# Side-chain edits in a minibinder designed against a CoA-binding domain-containing protein

The starting design was a helical minibinder of 77 residues, modelled with its third and fourth helices resting against a CoA-binding domain-containing protein from Lipomycetaceae. All structures and binding effects described here were model predictions, and experiments might show something different.

Target sequence: MSIEPLRQFFSARVYAVVGASPDPTKYGNKVLKWYLYHKLPATGINPREVIIYGVQSLSSVSALLNQSGAEHISVSVITPPRVSEVLLKEINELGDKVKGVWFQPGSFDDATLDAARDGLNVIAGGRCILVEGENGLRAAANL

Starting binder sequence: MLERLDEILERAITNMGRLKEFMEEFQELAVSAVKEGEVSEHDVFFLLAKHAKKLSEKDREAFQKEFNRVMREVLFN

Backbone model:
Amino acid sequence: MSIEPLRQFFSARVYAVVGASPDPTKYGNKVLKWYLYHKLPATGINPREVIIYGVQSLSSVSALLNQSGAEHISVSVITPPRVSEVLLKEINELGDKVKGVWFQPGSFDDATLDAARDGLNVIAGGRCILVEGENGLRAAANL
Amino acid sequence: MLERLDEILERAITNMGRLKEFMEEFQELAVSAVKEGEVSEHDVFFLLAKHAKKLSEKDREAFQKEFNRVMREVLFN
Repeated sequence: MSIEPLRQFFSARVYAVVGASPDPTKYGNKVLKWYLYHKLPATGINPREVIIYGVQSLSSVSALLNQSGAEHISVSVITPPRVSEVLLKEINELGDKVKGVWFQPGSFDDATLDAARDGLNVIAGGRCILVEGENGLRAAANL
Repeated sequence: MLERLDEILERAITNMGRLKEFMEEFQELAVSAVKEGEVSEHDVFFLLAKHAKKLSEKDREAFQKEFNRVMREVLFN
């Protein structure tokens, strides 16, 4: 499996975790925790805008990009496939600002993947940041 | 409960011709176990990931489709 999509993913300045949860038993909580453990600037995206691990969540990827002033963002997704598909409408409009979208296992189906614009760096197919993220960080650091 | 789930996955990867059958059995048990608090969503993910690593590239692709479907049900059902 190619490492280049992961290298591109970790070239971003900030990270969104769509579907992050304050509940430590939830997968979205563990993904956000992974980013923070590795000292990456990650923010939860959820409609309730709760605080998770001291980080104020926001309502959209666009809001995070605007608030941070970053040129590039990468997005981890832990949402039902229909929600993931709707999210891609926003992601597609952000264009090259998005360095990658990583759908965690369970967060996509064929319709989801078909909604991604041509050229978007999509990471899916059972790949999980909790398993492969550290290798991706190393690859990005060695550029 | 983790042992029961693990055994189903062992049977699945050693009998790929019946993959869908074993993965449906796994899904039913896993969804129930998570709902009852007997295992976590991460535990289910970990077991699936562990067994996926044991497979050749071709078999892993087939397994990953079922993996994705099972996790969808575990996480969002």

On binder helix 3, Glu41 formed a salt bridge with target Lys26, His42 lay against target Lys30, and Phe45 touched target Tyr27, Pro105, Cys128 and Val131. On helix 4, Phe67 and Met71 met target Pro105, while Asn68 hydrogen-bonded to the target backbone at Gly106 and Phe108. Farther along that helix, Arg72 touched target Pro81 and Gly106, Leu75 met target Tyr27, and Phe76 covered the target loop from Ile78 to Pro80. Each variant was made from and compared with the baseline, meaning the best design up to that point.

Variant 1. Phe45 in binder helix 3, which touched target Tyr27, Pro105, Cys128 and Val131, was changed to Pro. The variant was predicted to bind more tightly than the starting design and became the baseline. Pro45 kept only the Tyr27 contact, but binder Ala49, Gln64 and Phe67 gained contacts with target Val131, Gly125 and Gly126, respectively. Since proline usually strains a helix, the benefit probably came from removing a bulky ring that had held neighboring residues away from the target.

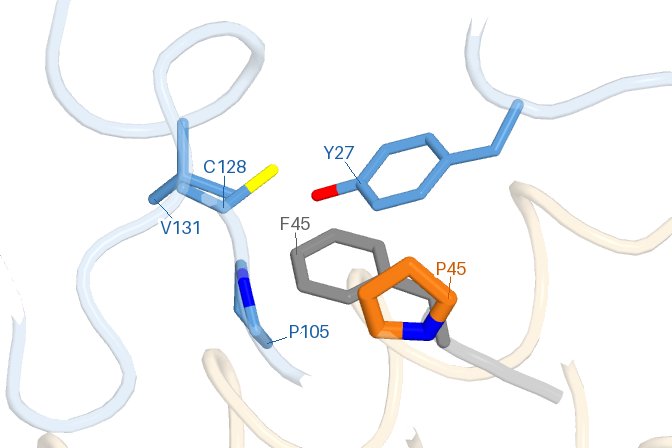
Phe45 to Pro, with the old side chain in gray, the new one in orange, and target Tyr27, Pro105, Cys128 and Val131 in blue. Only one of the repeated predictions is pictured each time, with dashes for its possible hydrogen bonds; the text follows the consensus of the predictions, so the two can differ.

Variant 2. Leu75 in binder helix 4, which rested on target Tyr27, was changed to Phe. When this edit was introduced, predicted binding weakened, and Leu75 stayed. The ring reached target Pro105 as well as Tyr27, and binder His42 also met Tyr27, but binder Phe67 lost target Gly126. The larger side chain may have shifted helix 4 out of its better fit.

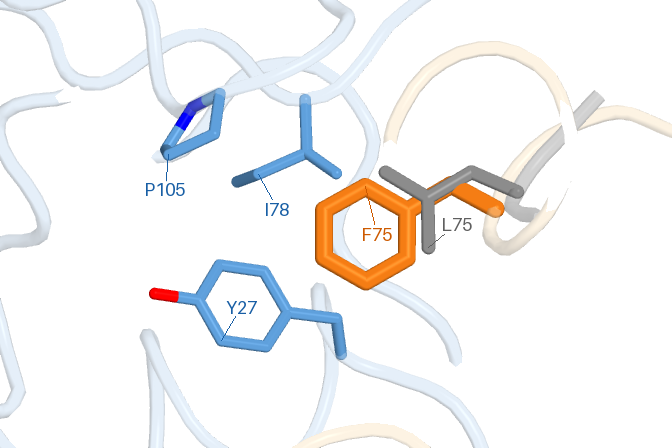
Leu75 to Phe, beside target Tyr27, Ile78 and Pro105.

Variant 3. Asn68 in binder helix 4 was changed to Tyr. It had touched target Phe108 and hydrogen-bonded to the backbone of that residue and Gly106. The edit was computed to reduce affinity greatly and was dropped. Tyr68 still touched Phe108, but its hydrogen bonds moved to the backbone of target Gly125 and Gly126, and binder Ala49 and Gln64 lost contacts. The short amide probably matched the exposed loop backbone in a way that the long phenol could not.

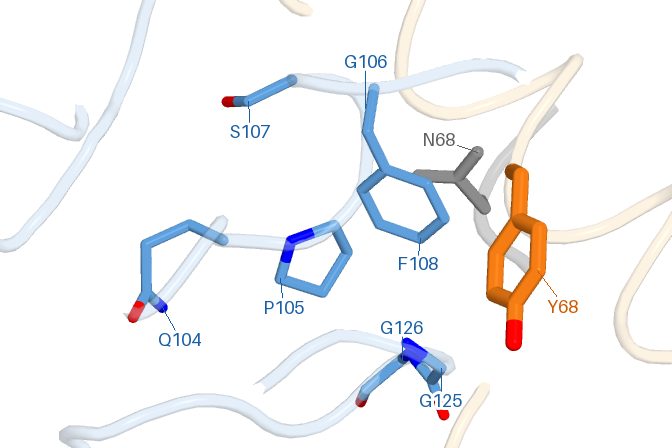
Asn68 to Tyr, with target Gln104 through Phe108, Gly125 and Gly126.

Variant 4. Three binder edits were combined: Phe46 to Leu in helix 3, and Phe67 to Trp and Arg72 to Leu in helix 4. Phe46 had touched target Val131, and Phe67 target Pro105 and Gly126; Arg72 had met target Pro81 and Gly106 and hydrogen-bonded to the Phe108 backbone. The modelled complex bound far less tightly than the baseline, and none of the edits was kept. On the target, Leu46 only grazed Leu130 and Val131, Trp67 kept just Pro105, and Leu72 kept just Pro81. Contact thinned at all three sites, so the loss could not be assigned to any one.

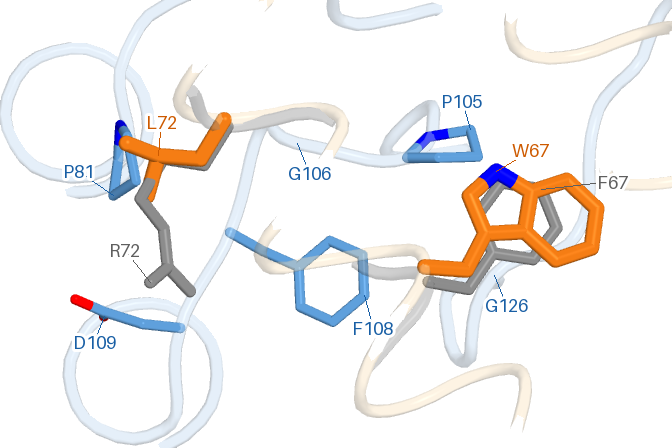
Arg72 to Leu and Phe67 to Trp, near target Pro81, Pro105, Gly106, Phe108 and Gly126.

Variant 5. Glu57 in binder helix 4, which had no persistent contact with the target, was changed to Asp. Predicted binding was left essentially unchanged, and the baseline stood. Asp57 also stayed clear of the target, although binder Glu41 added a contact with target Tyr27. Shortening an acidic side chain outside the interface presumably altered little that mattered.

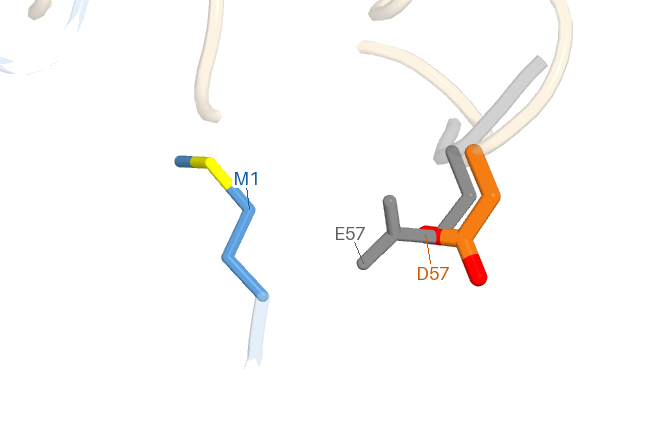
Glu57 to Asp, shown with target Met1.

Variant 6. Binder Arg72, which lay against target Pro81 and Gly106 and hydrogen-bonded to the Phe108 backbone, was changed to Met. The edit was predicted to be affinity-neutral and was not carried forward. Met72 preserved the contacts with Pro81 and Gly106 without the hydrogen bond, suggesting that neither that bond nor the positive charge gave much net benefit.

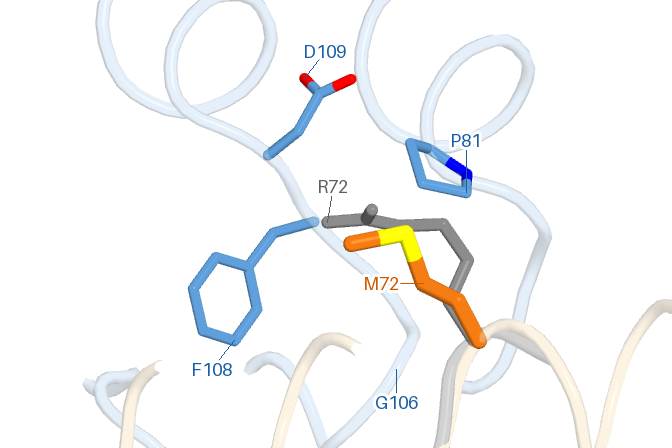
Arg72 to Met, beside target Pro81, Gly106, Phe108 and Asp109.

Variant 7. Met71 in binder helix 4, which sat against target Tyr27 and Pro105 in the baseline, was changed to Arg. The variant was predicted to bind far less tightly and was set aside. It could not be placed reliably on the target, so its contacts were unknown. A likely cause was the cost of burying a charged group against two largely nonpolar rings.

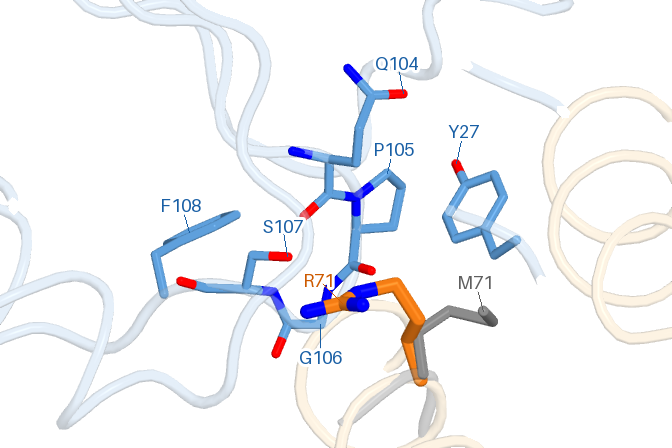
Met71 to Arg, laid onto the baseline's pose, with target Tyr27 and Gln104 through Phe108.

Variant 8. Ala33 in binder helix 2, which made no regular contact with the target, was changed to Ile. With this edit, computed binding stayed about the same, and Ala33 was retained. Ile33 did not engage the target either, and the added nonpolar bulk was probably too distant to contribute.

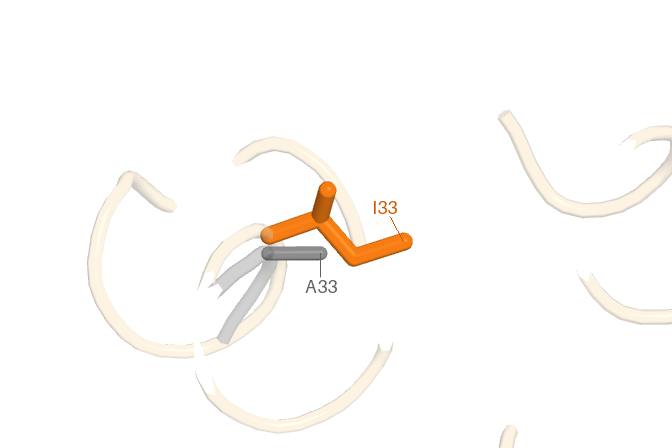
Ala33 to Ile, with no target residue near enough to be drawn.

Variant 9. Binder helix 4 received Gln64 to Tyr, Met71 to Trp and Leu75 to Trp. Gln64 had touched target Gly125 and hydrogen-bonded to its backbone, Met71 had met target Tyr27 and Pro105, and Leu75 had shared Tyr27. Together the edits sharply reduced predicted affinity, and they were discarded. No dependable binding arrangement emerged. Three large aromatic groups may have overfilled this face of the helix, though their separate effects were unresolved.

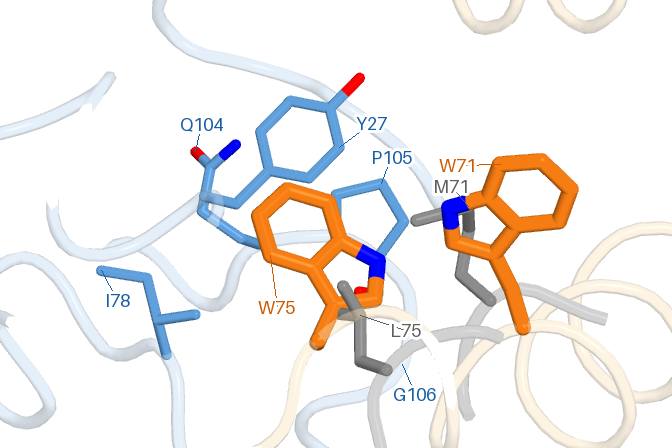
Leu75 to Trp and Met71 to Trp, near target Tyr27, Ile78 and Pro105.

Variant 10. The binder edits were Ala49 to Glu in helix 3, and Met71 to Gln and Phe76 to Leu in helix 4. Ala49 had touched target Val131, Met71 target Tyr27 and Pro105, and Phe76 target Ile78, Thr79 and Pro80. The complex was predicted to be much weaker than that of the baseline, which was retained. The binder's position became uncertain, leaving no contacts to interpret. Polar groups at two nonpolar sites and the loss of an aromatic ring could each have contributed.

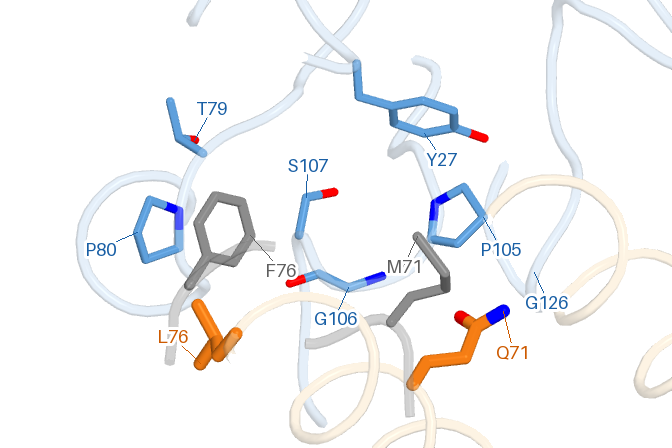
Phe76 to Leu and Met71 to Gln, near target Tyr27, Thr79, Pro80 and Pro105.

Variant 11. Met1 to Asp, at the binder's N-terminus, was combined with Glu41 to Phe and His42 to Leu in helix 3. Met1 had no lasting target contact, Glu41 had paired with target Lys26 and hydrogen-bonded to the Tyr27 backbone, and His42 had touched target Lys30. When these edits were introduced, predicted binding weakened greatly, and none was adopted. The model found no trustworthy placement for the variant. Loss of the Glu41 carboxylate was a plausible factor, but this variant did not isolate it.

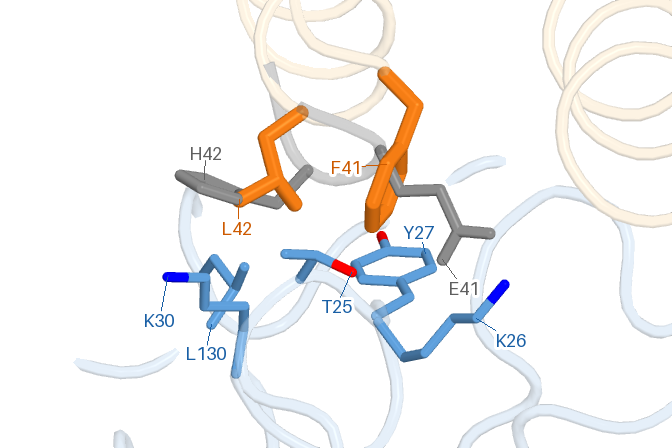
Glu41 to Phe and His42 to Leu, near target Lys26, Tyr27, Lys30 and Leu130.

Variant 12. Lys53 in binder helix 3, which only brushed target Val131, was changed to Arg. The edit was neutral for modelled affinity, and the baseline remained. Arg53 made the same marginal contact, as might be expected from exchanging two long, positive side chains at the rim of the interface.

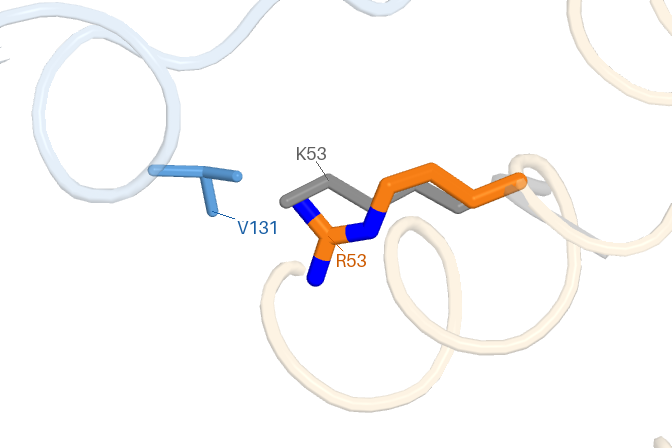
Lys53 to Arg, beside target Val131.

Variant 13. Binder Glu41, with its salt bridge to target Lys26 and hydrogen bond to the Tyr27 backbone, was changed to Asn. The variant was computed to bind less tightly than the baseline and was not kept. Asn41 still touched Lys26 and bonded to the Tyr27 backbone, but the neutral amide could not form the salt bridge. The charge pair therefore appeared to contribute in its own right.

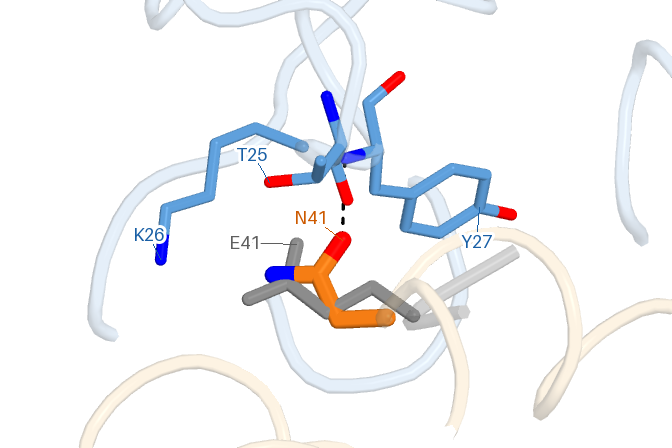
Glu41 to Asn, beside target Thr25, Lys26 and Tyr27.

Variant 14. Binder Glu41, again engaged with target Lys26 and the Tyr27 backbone, was changed to Tyr. Introducing this edit weakened predicted binding by a wide margin, and Glu41 stayed. Tyr41 lay against target Thr25 and Lys26 and hydrogen-bonded to the latter, but both the salt bridge and the Tyr27 bond were gone. Losing both may explain why Tyr fared worse than Asn.

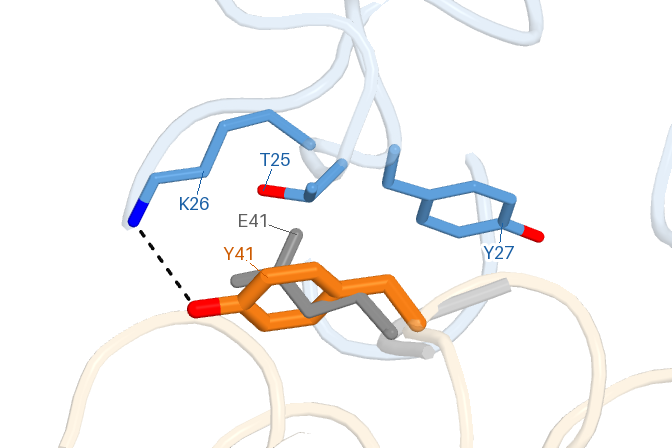
Glu41 to Tyr, beside target Thr25, Lys26 and Tyr27.

Variant 15. Binder Met71, in contact with target Tyr27 and Pro105, was changed to Gly. The edit was predicted to be strongly affinity-reducing and was rejected. Gly71 made only glancing contact with target Gly106, and new contacts from binder His42 and Pro45 did not compensate. Glycine probably left a gap and may have loosened helix 4. Taken with the Arg result, this suggested a need for both bulk and nonpolar character.

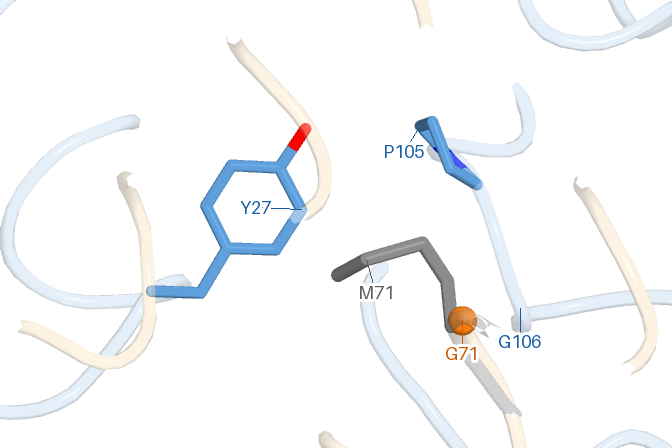
Met71 to Gly, beside target Tyr27, Pro105 and Gly106.

Variant 16. Gln64 in binder helix 4, which touched target Gly125 and hydrogen-bonded to its backbone, was changed to Ile. The modelled complex bound more tightly, and the design carrying Pro45 and Ile64 became the baseline. Ile64 rested on Gly125 without the hydrogen bond. Binder His42 and Pro45 gained target Leu130 and Cys128, respectively, while binder Asn68 lost its bond to target Phe108. A compact nonpolar side chain may have covered the glycine more favorably than a flexible amide that had to shed water.

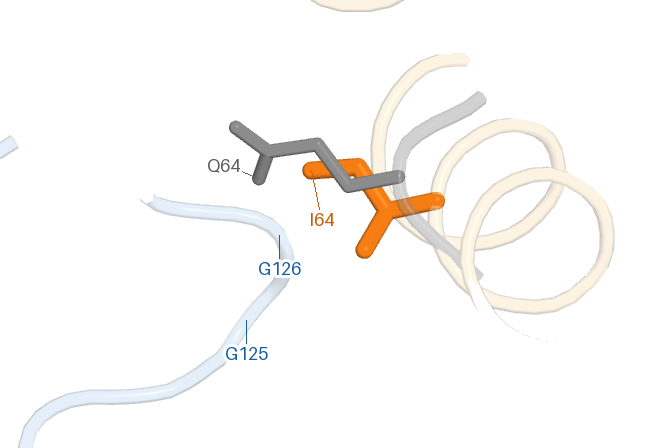
Gln64 to Ile, beside target Gly125 and Gly126.

Variant 17. Phe76, near the end of binder helix 4 and lying across target Ile78, Thr79 and Pro80, was changed to Leu. With this edit, computed binding was greatly weakened, and Phe76 was retained. Leu76 held no consistent target contact. Binder Leu75 picked up target Ile78, among other shifts, but binder His42 and Pro45 lost their newly gained contacts. The broad ring apparently spanned a stretch of loop that leucine could not.

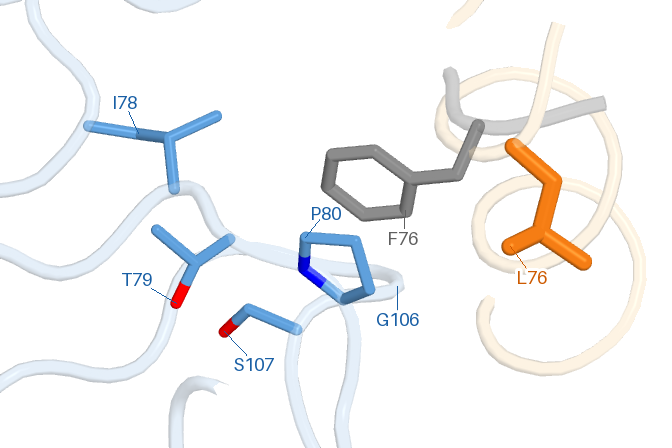
Phe76 to Leu, with target Ile78, Thr79, Pro80, Gly106 and Ser107.

Variant 18. The binder edits were His42 to Ile and Pro45 to Leu in helix 3, and Arg72 to Ala in helix 4. His42 had touched target Tyr27, Lys30 and Leu130, and Pro45 target Tyr27 and Cys128; Arg72 had met target Pro81 and bonded to the Phe108 backbone. The combination was predicted to enhance affinity and became the baseline. On the target, Ile42 kept Tyr27 and Lys30, Leu45 added Pro105, and Ala72 touched Gly106. Binder Asn68 regained its bond to target Phe108, while binder Phe67 lost target Gly126. Leucine may have filled its site without the bulk of Phe or the strain of Pro, but no single edit could be credited.

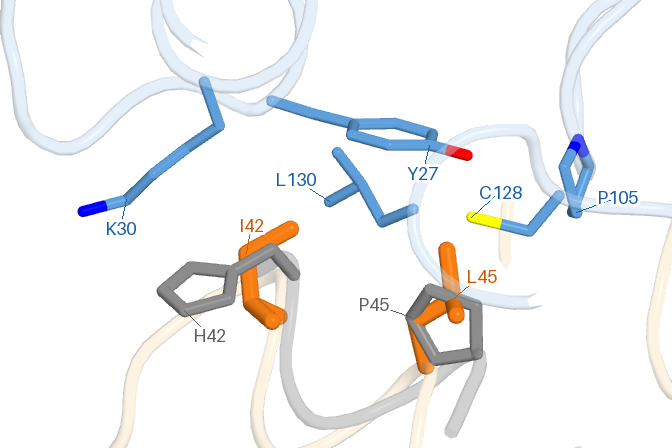
Pro45 to Leu and His42 to Ile, near target Tyr27, Lys30, Pro105, Cys128 and Leu130.

Variant 19. Glu41 to Tyr was repeated in the new baseline, where binder Glu41 still paired with target Lys26 and bonded to the Tyr27 backbone. The variant was predicted to bind far less tightly and was dropped. This time Tyr41 lay against target Tyr27 and Pro105 and hydrogen-bonded to the Pro105 backbone. Binder Ile42 and Leu45 lost target Tyr27, and binder Phe46 lost target Leu130. In neither orientation did the ring appear to make up for the carboxylate's interactions.

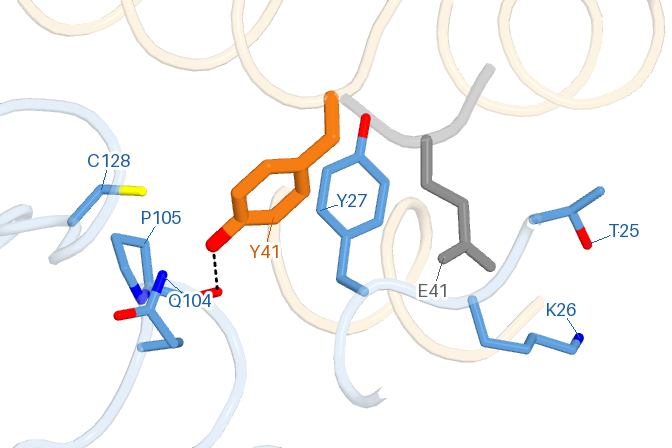
Glu41 to Tyr, with target Lys26, Tyr27, Pro105 and Cys128.

The best design overall was variant 18, which was predicted to bind far better than the starting design. It differed from the start by His42 to Ile, Phe45 to Leu, Gln64 to Ile and Arg72 to Ala, and its interface was modelled with confidence.

Final binder sequence: MLERLDEILERAITNMGRLKEFMEEFQELAVSAVKEGEVSEIDVLFLLAKHAKKLSEKDREAFIKEFNRVMAEVLFN

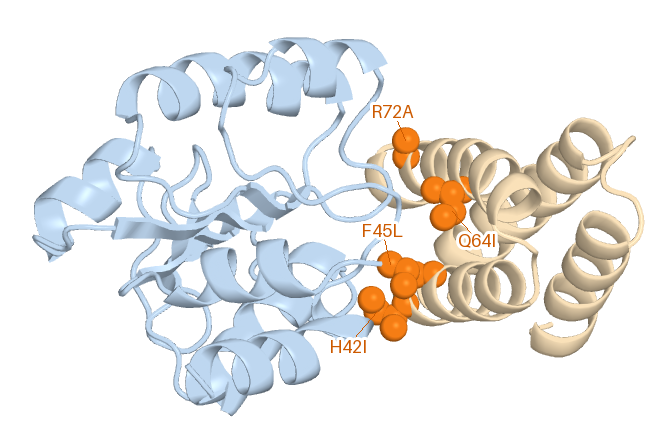
The whole final complex, with the target in pale blue, the binder in pale orange, and side chains that differ from the start as orange spheres.

Against this target, the predictions favored a closely fitted nonpolar face with two polar anchors. One anchor was a carboxylate at binder position 41, serving target Lys26 and the Tyr27 backbone. The other was a short amide at position 68, facing the backbone of target Gly106 and Phe108. The clearest nonpolar preferences were a flexible Met at position 71, against target Pro105, and an aromatic Phe at position 76, across target Ile78 to Pro80.

Around these, the predictions favored medium-sized aliphatic side chains: Ile at binder position 64, Leu at 75, and Ile at 42 with Leu at 45, the last pair supported only in combination with Ala72. Binder Phe46 and Phe67 remained against the target but were never edited alone. Position 72 did not appear to need a charge, and the edits at peripheral positions 33, 53 and 57 made little difference. The changes predicted to be worth avoiding were aromatic rings at 41, 45, 68 or 75, loss of the charge at 41, a charged or absent side chain at 71, and replacement of the ring at 76 with a smaller aliphatic group.